# Side-chain replacements in a minibinder against UPF0235 protein E3J72_14100

The binder covered a surface of strands and loops on UPF0235 protein E3J72_14100, from a Planctomycetota bacterium. This surface was rich in arginine and lysine, with proline, glycine and alanine among them.

Target sequence: MLEIRDSGRGIIIPVRATPGARRNAVLGLHGGRLKISVCAAPEGGKANKAVAGVLAKALRVRRSQVKLVTGETNRNKTFRVTGLTRDEIEARLNSL

Starting binder, 84 residues: SEEDAEMEAFMKELKKAYKREVRKGKRAGLSFEEILEKYQIDTLDEQANHPKKYLLTAKEARAYRKLREELEAFYESDEDDEDD

Co-folded model of the target and the binder:
């Protein structure tokens, strides 16, 4: 089950990222984290930007509504999403 | 095929990117194990070992495993007697 948290300033989504992948995709859930693959390599923060983009697209929000909170150099990351409730996030991710 | 050519071009660019990171980490005095974690190169093994999970064909999975092996060999190579 995805371990979503309400931070008071948005919803925190835990992510497990796979940089250098063949596809940009939401791969499912594992260990309470949303698994996201991206084609970008980790260098220069490119993977982080790509992960944020995949998440924004999956949630149908603007990129400005998705911000990296923790895990800049770690595959285990958290993102803050504004403009959606917890239930809306769960519904949109389950419809994937 | 056109898909095979696109895969080969992607793998070539991916190899270049990871070799830069391996070279950077080696020059900084990191072990290969430290480089794997710092630059997230361990994802290559994960993908090769679980291709369906990462939407890979068998051919792509073999390419990922080969790349992982090449990066370790590159790290261990004595060809870098120009360690500037």
């Amino acid at each position: 089950m995805l371990e979503i948290r309400d931070s008071g300033r948005g919803i925190i989504i835990p992510v497990r990222a796979t940089p250098g992948a063949r596809r940009n995709a939401v791969l499912g859930l594992h260990g309470g984290r949303l698994k996201i693959s991206v084609c970008a390599a980790p260098e220069g923060g490119k993977a982080n930007k790509a992960v944020a983009g995949v998440l924004a697209k999956a949630l149908r929000v603007r990129r400005s509504q998705v911000k990296l909170v923790t895990g800049e150099t770690n595959r285990n990351k958290t993102f803050r999403v504004t403009g959606l409730t917890r239930d809306e996030i769960e519904a949109r991710l389950n419809s994937l | 095929s056109e898909e095979d050519a696109e895969m080969e071009a992607f793998m070539k660019e991916l190899k270049k990117a990871y070799k830069r990171e391996v070279r950077k980490g080696k020059r900084a005095g990191l072990s290969f194990e430290e480089i794997l974690e710092k630059y997230q190169i361990d994802t290559l093994d994960e993908q090769a070992n679980h291709p369906k999970k990462y939407l890979l064909t068998a051919k792509e999975a073999r390419a990922y495993r080969k790349l992982r092996e090449e990066l370790e060999a590159f790290y261990e190579s004595d060809e870098d007697d120009e360690d500037d």

All structures and effects on binding reported here came from computation, not experiment. Each round was built on, and compared with, the best design so far.

## Round 1: Y18Q/R20K/D42E

Binder Y18 packed against target P42, while binder R20 and D42 formed salt bridges with target E43 and R75, respectively. Replacing all three was predicted to weaken binding. No reliable pose emerged, and the loss could not be assigned to any one replacement.

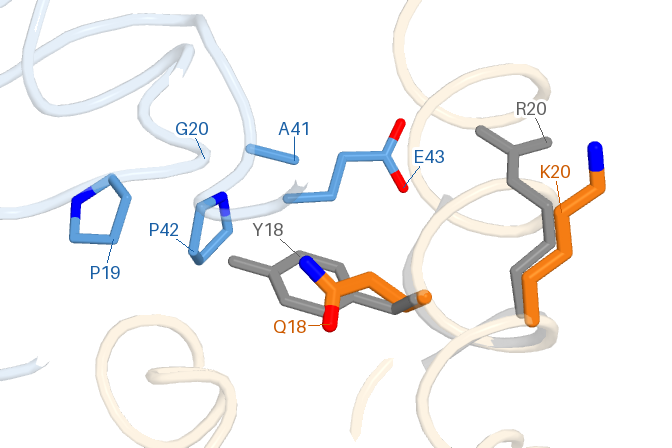
Y18Q and R20K, overlaid on the earlier pose near target P42 and E43, with old side chains gray, new ones orange and target residues blue. Each close-up shows one of several predicted models, with close polar atoms joined by dashes; the text follows the consensus of the predictions, so the two can differ.

## Round 2: Q40H

Binder Q40, in a loop, lay against target P19, P42 and R75. The calculation disfavored histidine there. Its placement was uncertain, but a rigid ring may fit this spot less easily than a flexible amide.

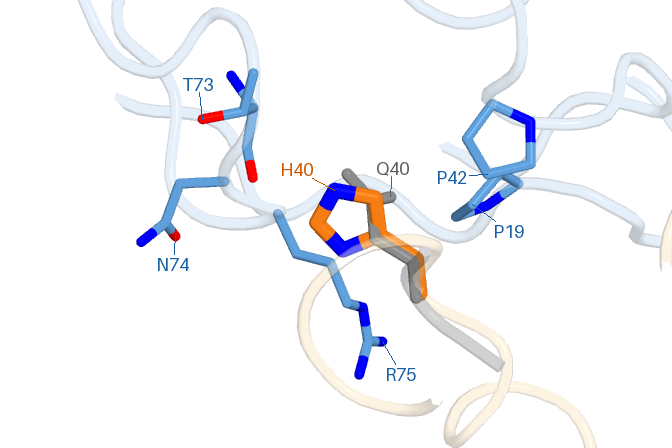
Q40H, overlaid on the earlier pose beside target P19, P42 and R75.

## Round 3: Y54F

Binder loop residue Y54 packed on target T18 and L27 and hydrogen-bonded to target K35. With phenylalanine, predicted affinity was essentially unchanged, and tyrosine was retained. The packing survived without the hydrogen bond, suggesting that the hydroxyl added little.

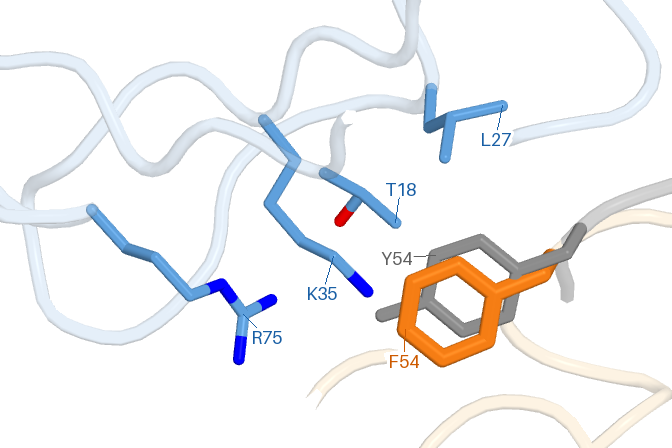
Y54F with target T18, L27 and K35.

## Round 4: E60K

Binder E60, in helix 4, formed a salt bridge with target R22. The lysine variant underperformed in silico and had no dependable pose. Losing the bridge may have mattered in this design, though that remained uncertain.

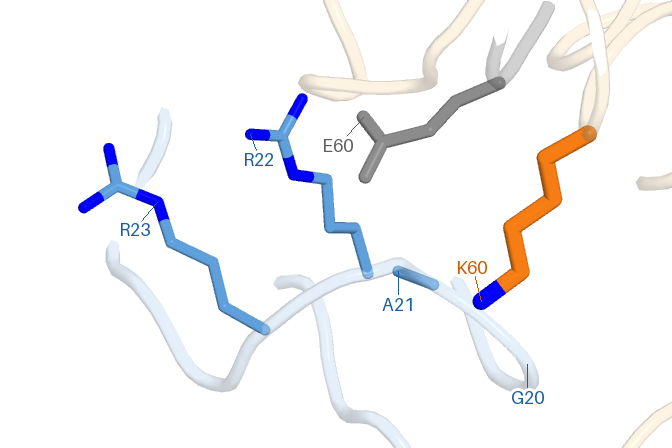
E60K near target R22 and R23.

## Round 5: A17I

Binder A17, in helix 1, only grazed target A41 and E43. Isoleucine was predicted to bind worse. The complex could not be modelled confidently, so crowding by the branched side chain was only a possible cause.

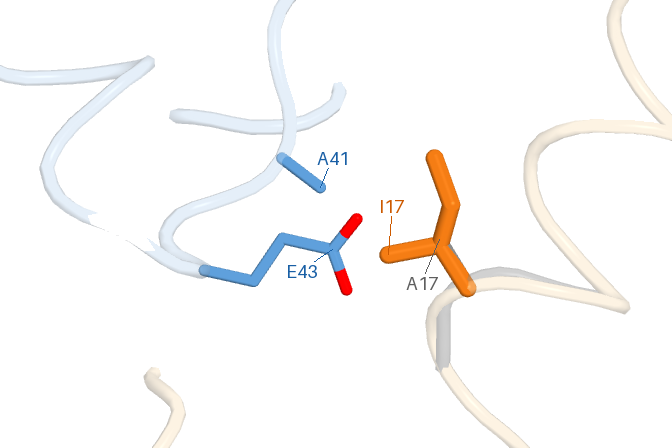
A17I, overlaid on the earlier pose next to target A41 and E43.

## Round 6: T43S

Binder T43, in helix 3, packed on target T18, P19 and R75 and hydrogen-bonded to the P19 backbone. Predicted affinity fell with serine, and the pose was unresolved. Serine keeps the hydroxyl but lacks the methyl group, which may have supplied useful packing.

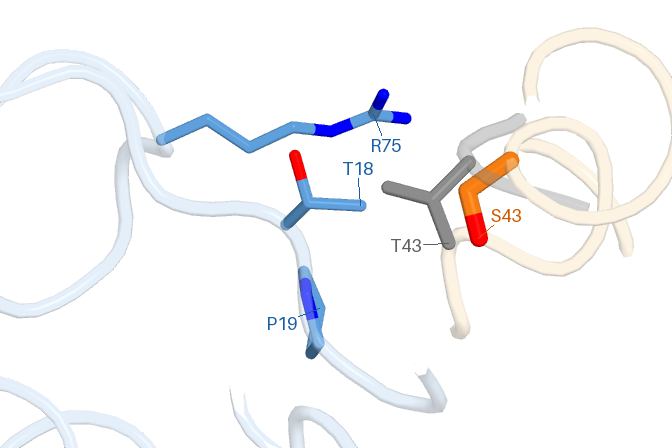
T43S with target T18, P19 and R75.

## Round 7: E3L/A17L/Q47Y

Binder E3 brushed target R22, binder A17 brushed target A41 and E43, and binder Q47 rested on target T18 and A21. The combination was disfavored by the calculation. With no trustworthy pose and three simultaneous replacements, the cause stayed open.

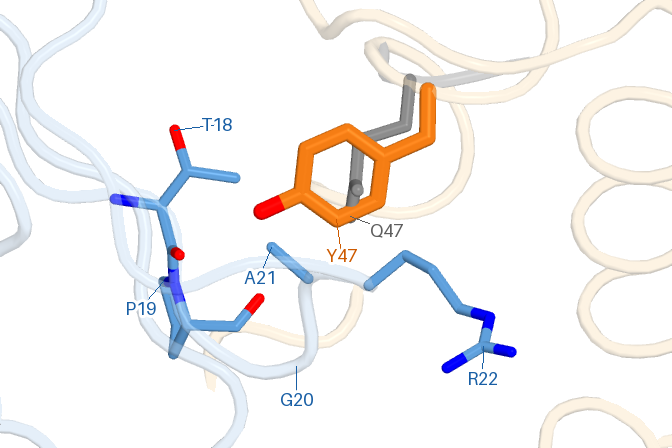
Q47Y, overlaid on the earlier pose along target T18 to R22.

## Round 8: K53E

Binder loop residue K53 lay against target K35, bringing like charges together. Glutamate was predicted to strengthen binding greatly and was carried forward. The new E53 formed a salt bridge with K35, and binder E46 gained one with target R16. Turning repulsion into attraction probably explained the gain.

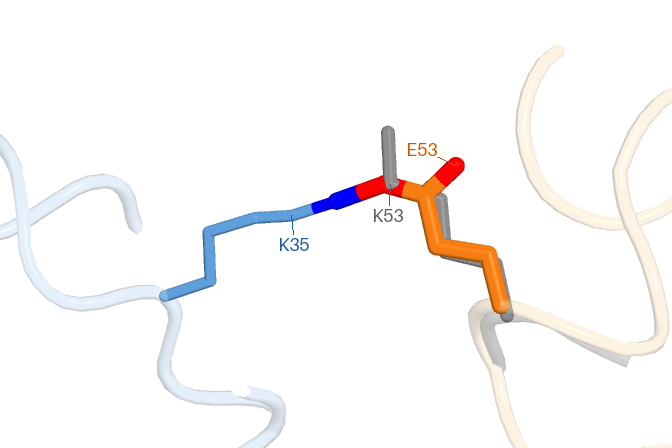
K53E beside target K35.

## Round 9: D42N/Q47L/Y54F

Binder D42 paired with target R75, binder Q47 touched target A21, and binder Y54 packed on target T18 and L27. Predicted affinity fell sharply when all three were replaced. Binder L47 and F54 still packed on the target, but N42 made no lasting contact. The bond from binder T43 to target P19 and the bridge from binder E46 to target R16 also disappeared. Removing the charge facing R75 was a plausible cause, but was not tested alone.

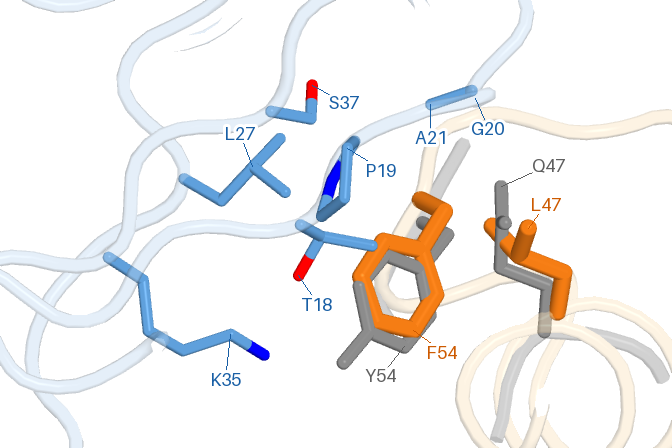
Y54F and Q47L with target T18, A21, L27 and K35.

## Round 10: E21L

Binder E21, in helix 1, sat against the like-charged target E43. Leucine outperformed it in silico and was kept. It packed on target P42 and E43, probably relieving repulsion while adding nonpolar contact. Elsewhere, binder Q47 gained a hydrogen bond to the target G20 backbone, while the bridge to target R16 was lost.

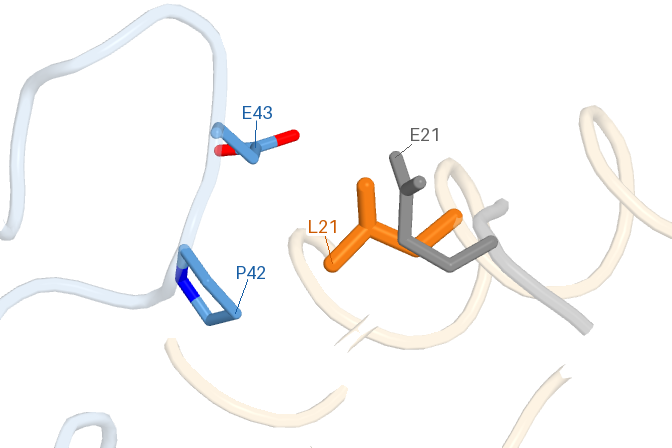
E21L beside target P42 and E43.

## Round 11: Q47F

Binder Q47, in helix 3, hydrogen-bonded to the backbone of target G20 and touched target A21. Phenylalanine left predicted binding about level and was not adopted in this round. The ring covered target T18, G20 and A21, perhaps making up for the lost hydrogen bond.

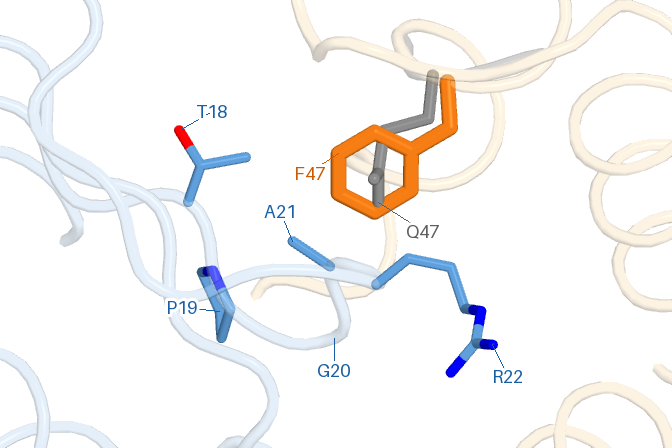
Q47F along target T18 to R22.

## Round 12: I41M/Q47F/L55K

Binder I41 had no persistent target contact, and binder Q47 still met target G20 and A21. Binder L55 packed on target L27 and hydrogen-bonded through its backbone to target R23. The triple variant was predicted to bind better and became the best design so far.

Binder M41 made no steady contact either, F47 covered target T18, G20 and A21, and K55 kept the backbone bond but left target L27. Binder M7 and L14 gained packing on target R22 and A41, respectively, while some other packing was lost. Since Q47F alone had been neutral, the gain presumably needed at least one other replacement, but the contacts did not show which.

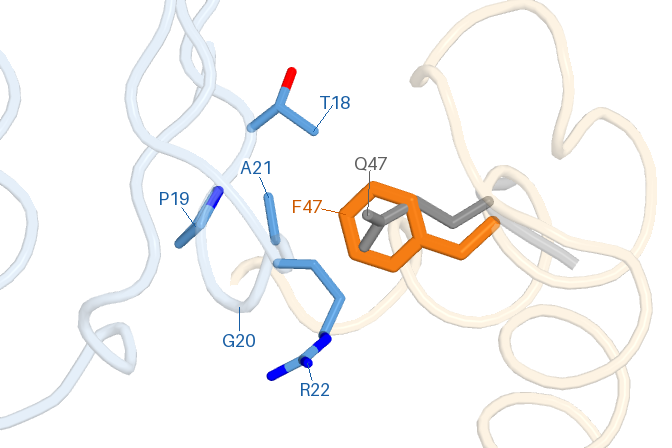
Q47F with target T18, G20 and A21.

## Round 13: T43H/E46Y/K55E

Binder T43 packed on target T18 and R75 and bonded to the target P19 backbone. Binder E46 paired with target R75, and the binder K55 backbone bonded to target R23. Together, the replacements were predicted to weaken binding severely.

Both hydrogen bonds persisted, but binder positions 40, 43 and 46 all lost contact with target R75, and Y46 merely skimmed target R16. Disruption around R75 was the likely cause, although no replacement was isolated.

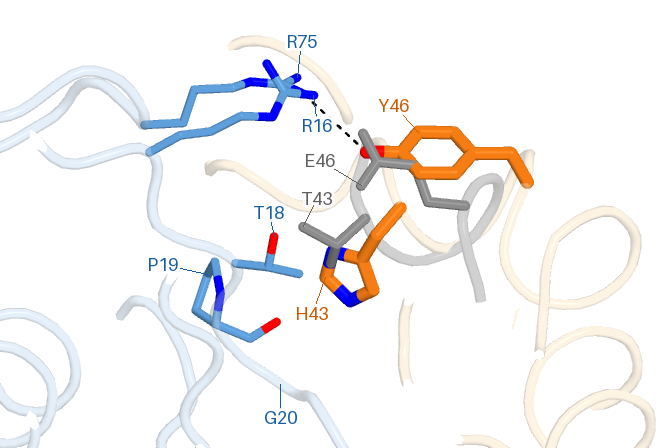
T43H and E46Y with target R16, T18, P19 and R75.

## Round 14: E60R

Binder E60 now formed salt bridges with target R22 and R23. Arginine made little difference to predicted affinity, and glutamate stayed. Binder R60 lost both bridges and brought a like charge near target R22. The contacts did not explain this tolerance, which contrasted with E60K in the starting design and argued against a strict need for an acid.

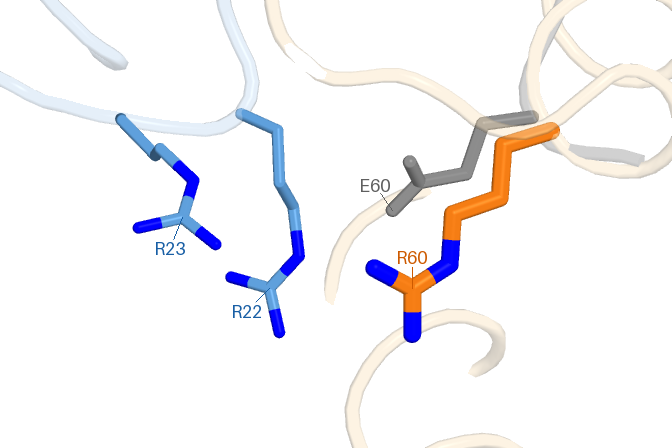
E60R near target R22 and R23.

## Round 15: M11E/L14I/A17H

In helix 1, binder M11 grazed target R22, binder L14 packed on target G20 and A41, and binder A17 lightly touched target A41 and E43. This set was strongly disfavored by the calculation. Binder E11 made no stable contact, I14 kept the same partners, and H17 packed on target A41. These modest changes did not account for so large a loss.

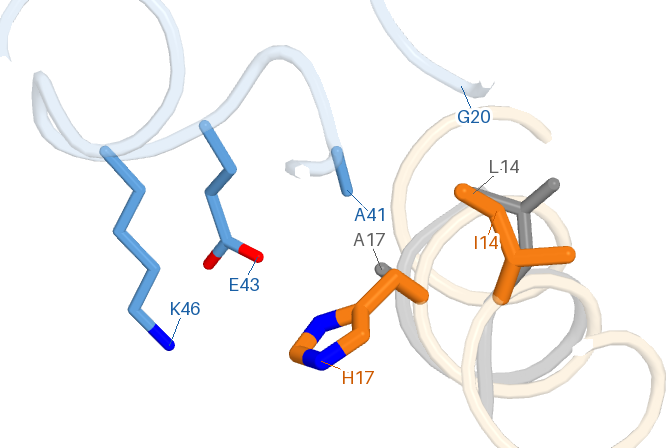
L14I and A17H with target G20, A41 and E43.

## Round 16: K55Q

Binder K55 hydrogen-bonded to target R23 through its backbone. Glutamine performed about equally in silico, so lysine remained. The bond persisted, as it had with leucine and glutamate, consistent with a contact that needs no particular side chain.

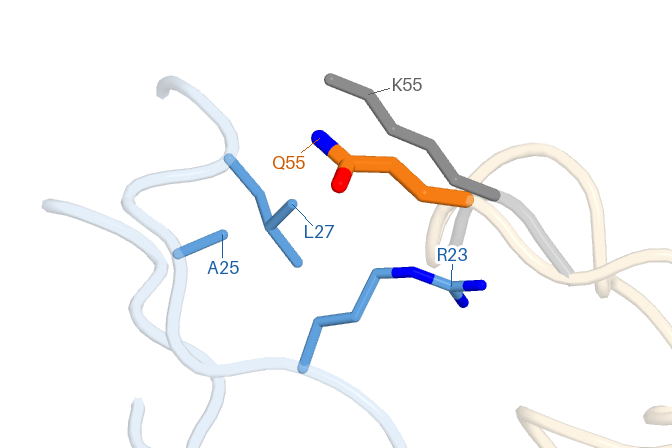
K55Q near target R23, A25 and L27.

## Final design and the target's preferences

The best design overall came from round 12 and carried E21L/I41M/Q47F/K53E/L55K. It had a confidently modelled interface and was predicted to bind far better than the start.

Final binder: SEEDAEMEAFMKELKKAYKRLVRKGKRAGLSFEEILEKYQMDTLDEFANHPKEYKLTAKEARAYRKLREELEAFYESDEDDEDD

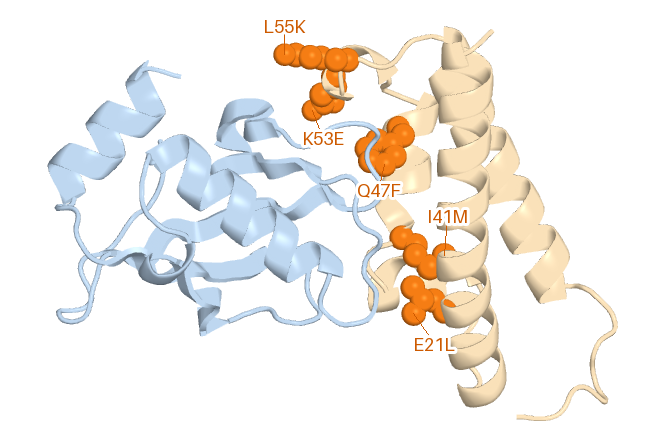
The final complex, with the target pale blue, the binder pale orange and side chains that differ from the start as orange spheres.

The predictions favored matching local charges: glutamate at binder position 53 facing target K35, and nonpolar leucine at binder position 21 beside target P42 and E43. They also favored keeping binder Q40, D42, T43 and E46 around target R75, although the two acids were changed only in combinations.

Binder F10, L14, Y18 and F47 supplied nonpolar or aromatic packing over target T18, G20, A21, C39, A41 and P42. Binder R20 paired with target E43, and binder Y64 bonded to the backbone of target G20 and R22. Apart from F47, these residues were not tested individually. Binder position 54 accepted tyrosine or phenylalanine, and positions 47 and 55 tolerated glutamine. Glutamate remained a reasonable choice at 60, without appearing essential.

The calculations argued for avoiding like charges next to target K35 and E43, loss of the contacts around target R75, histidine at binder position 40 and serine at 43. They also supported leaving binder position 17 small, since every variant that enlarged it underperformed, though only isoleucine was tried alone.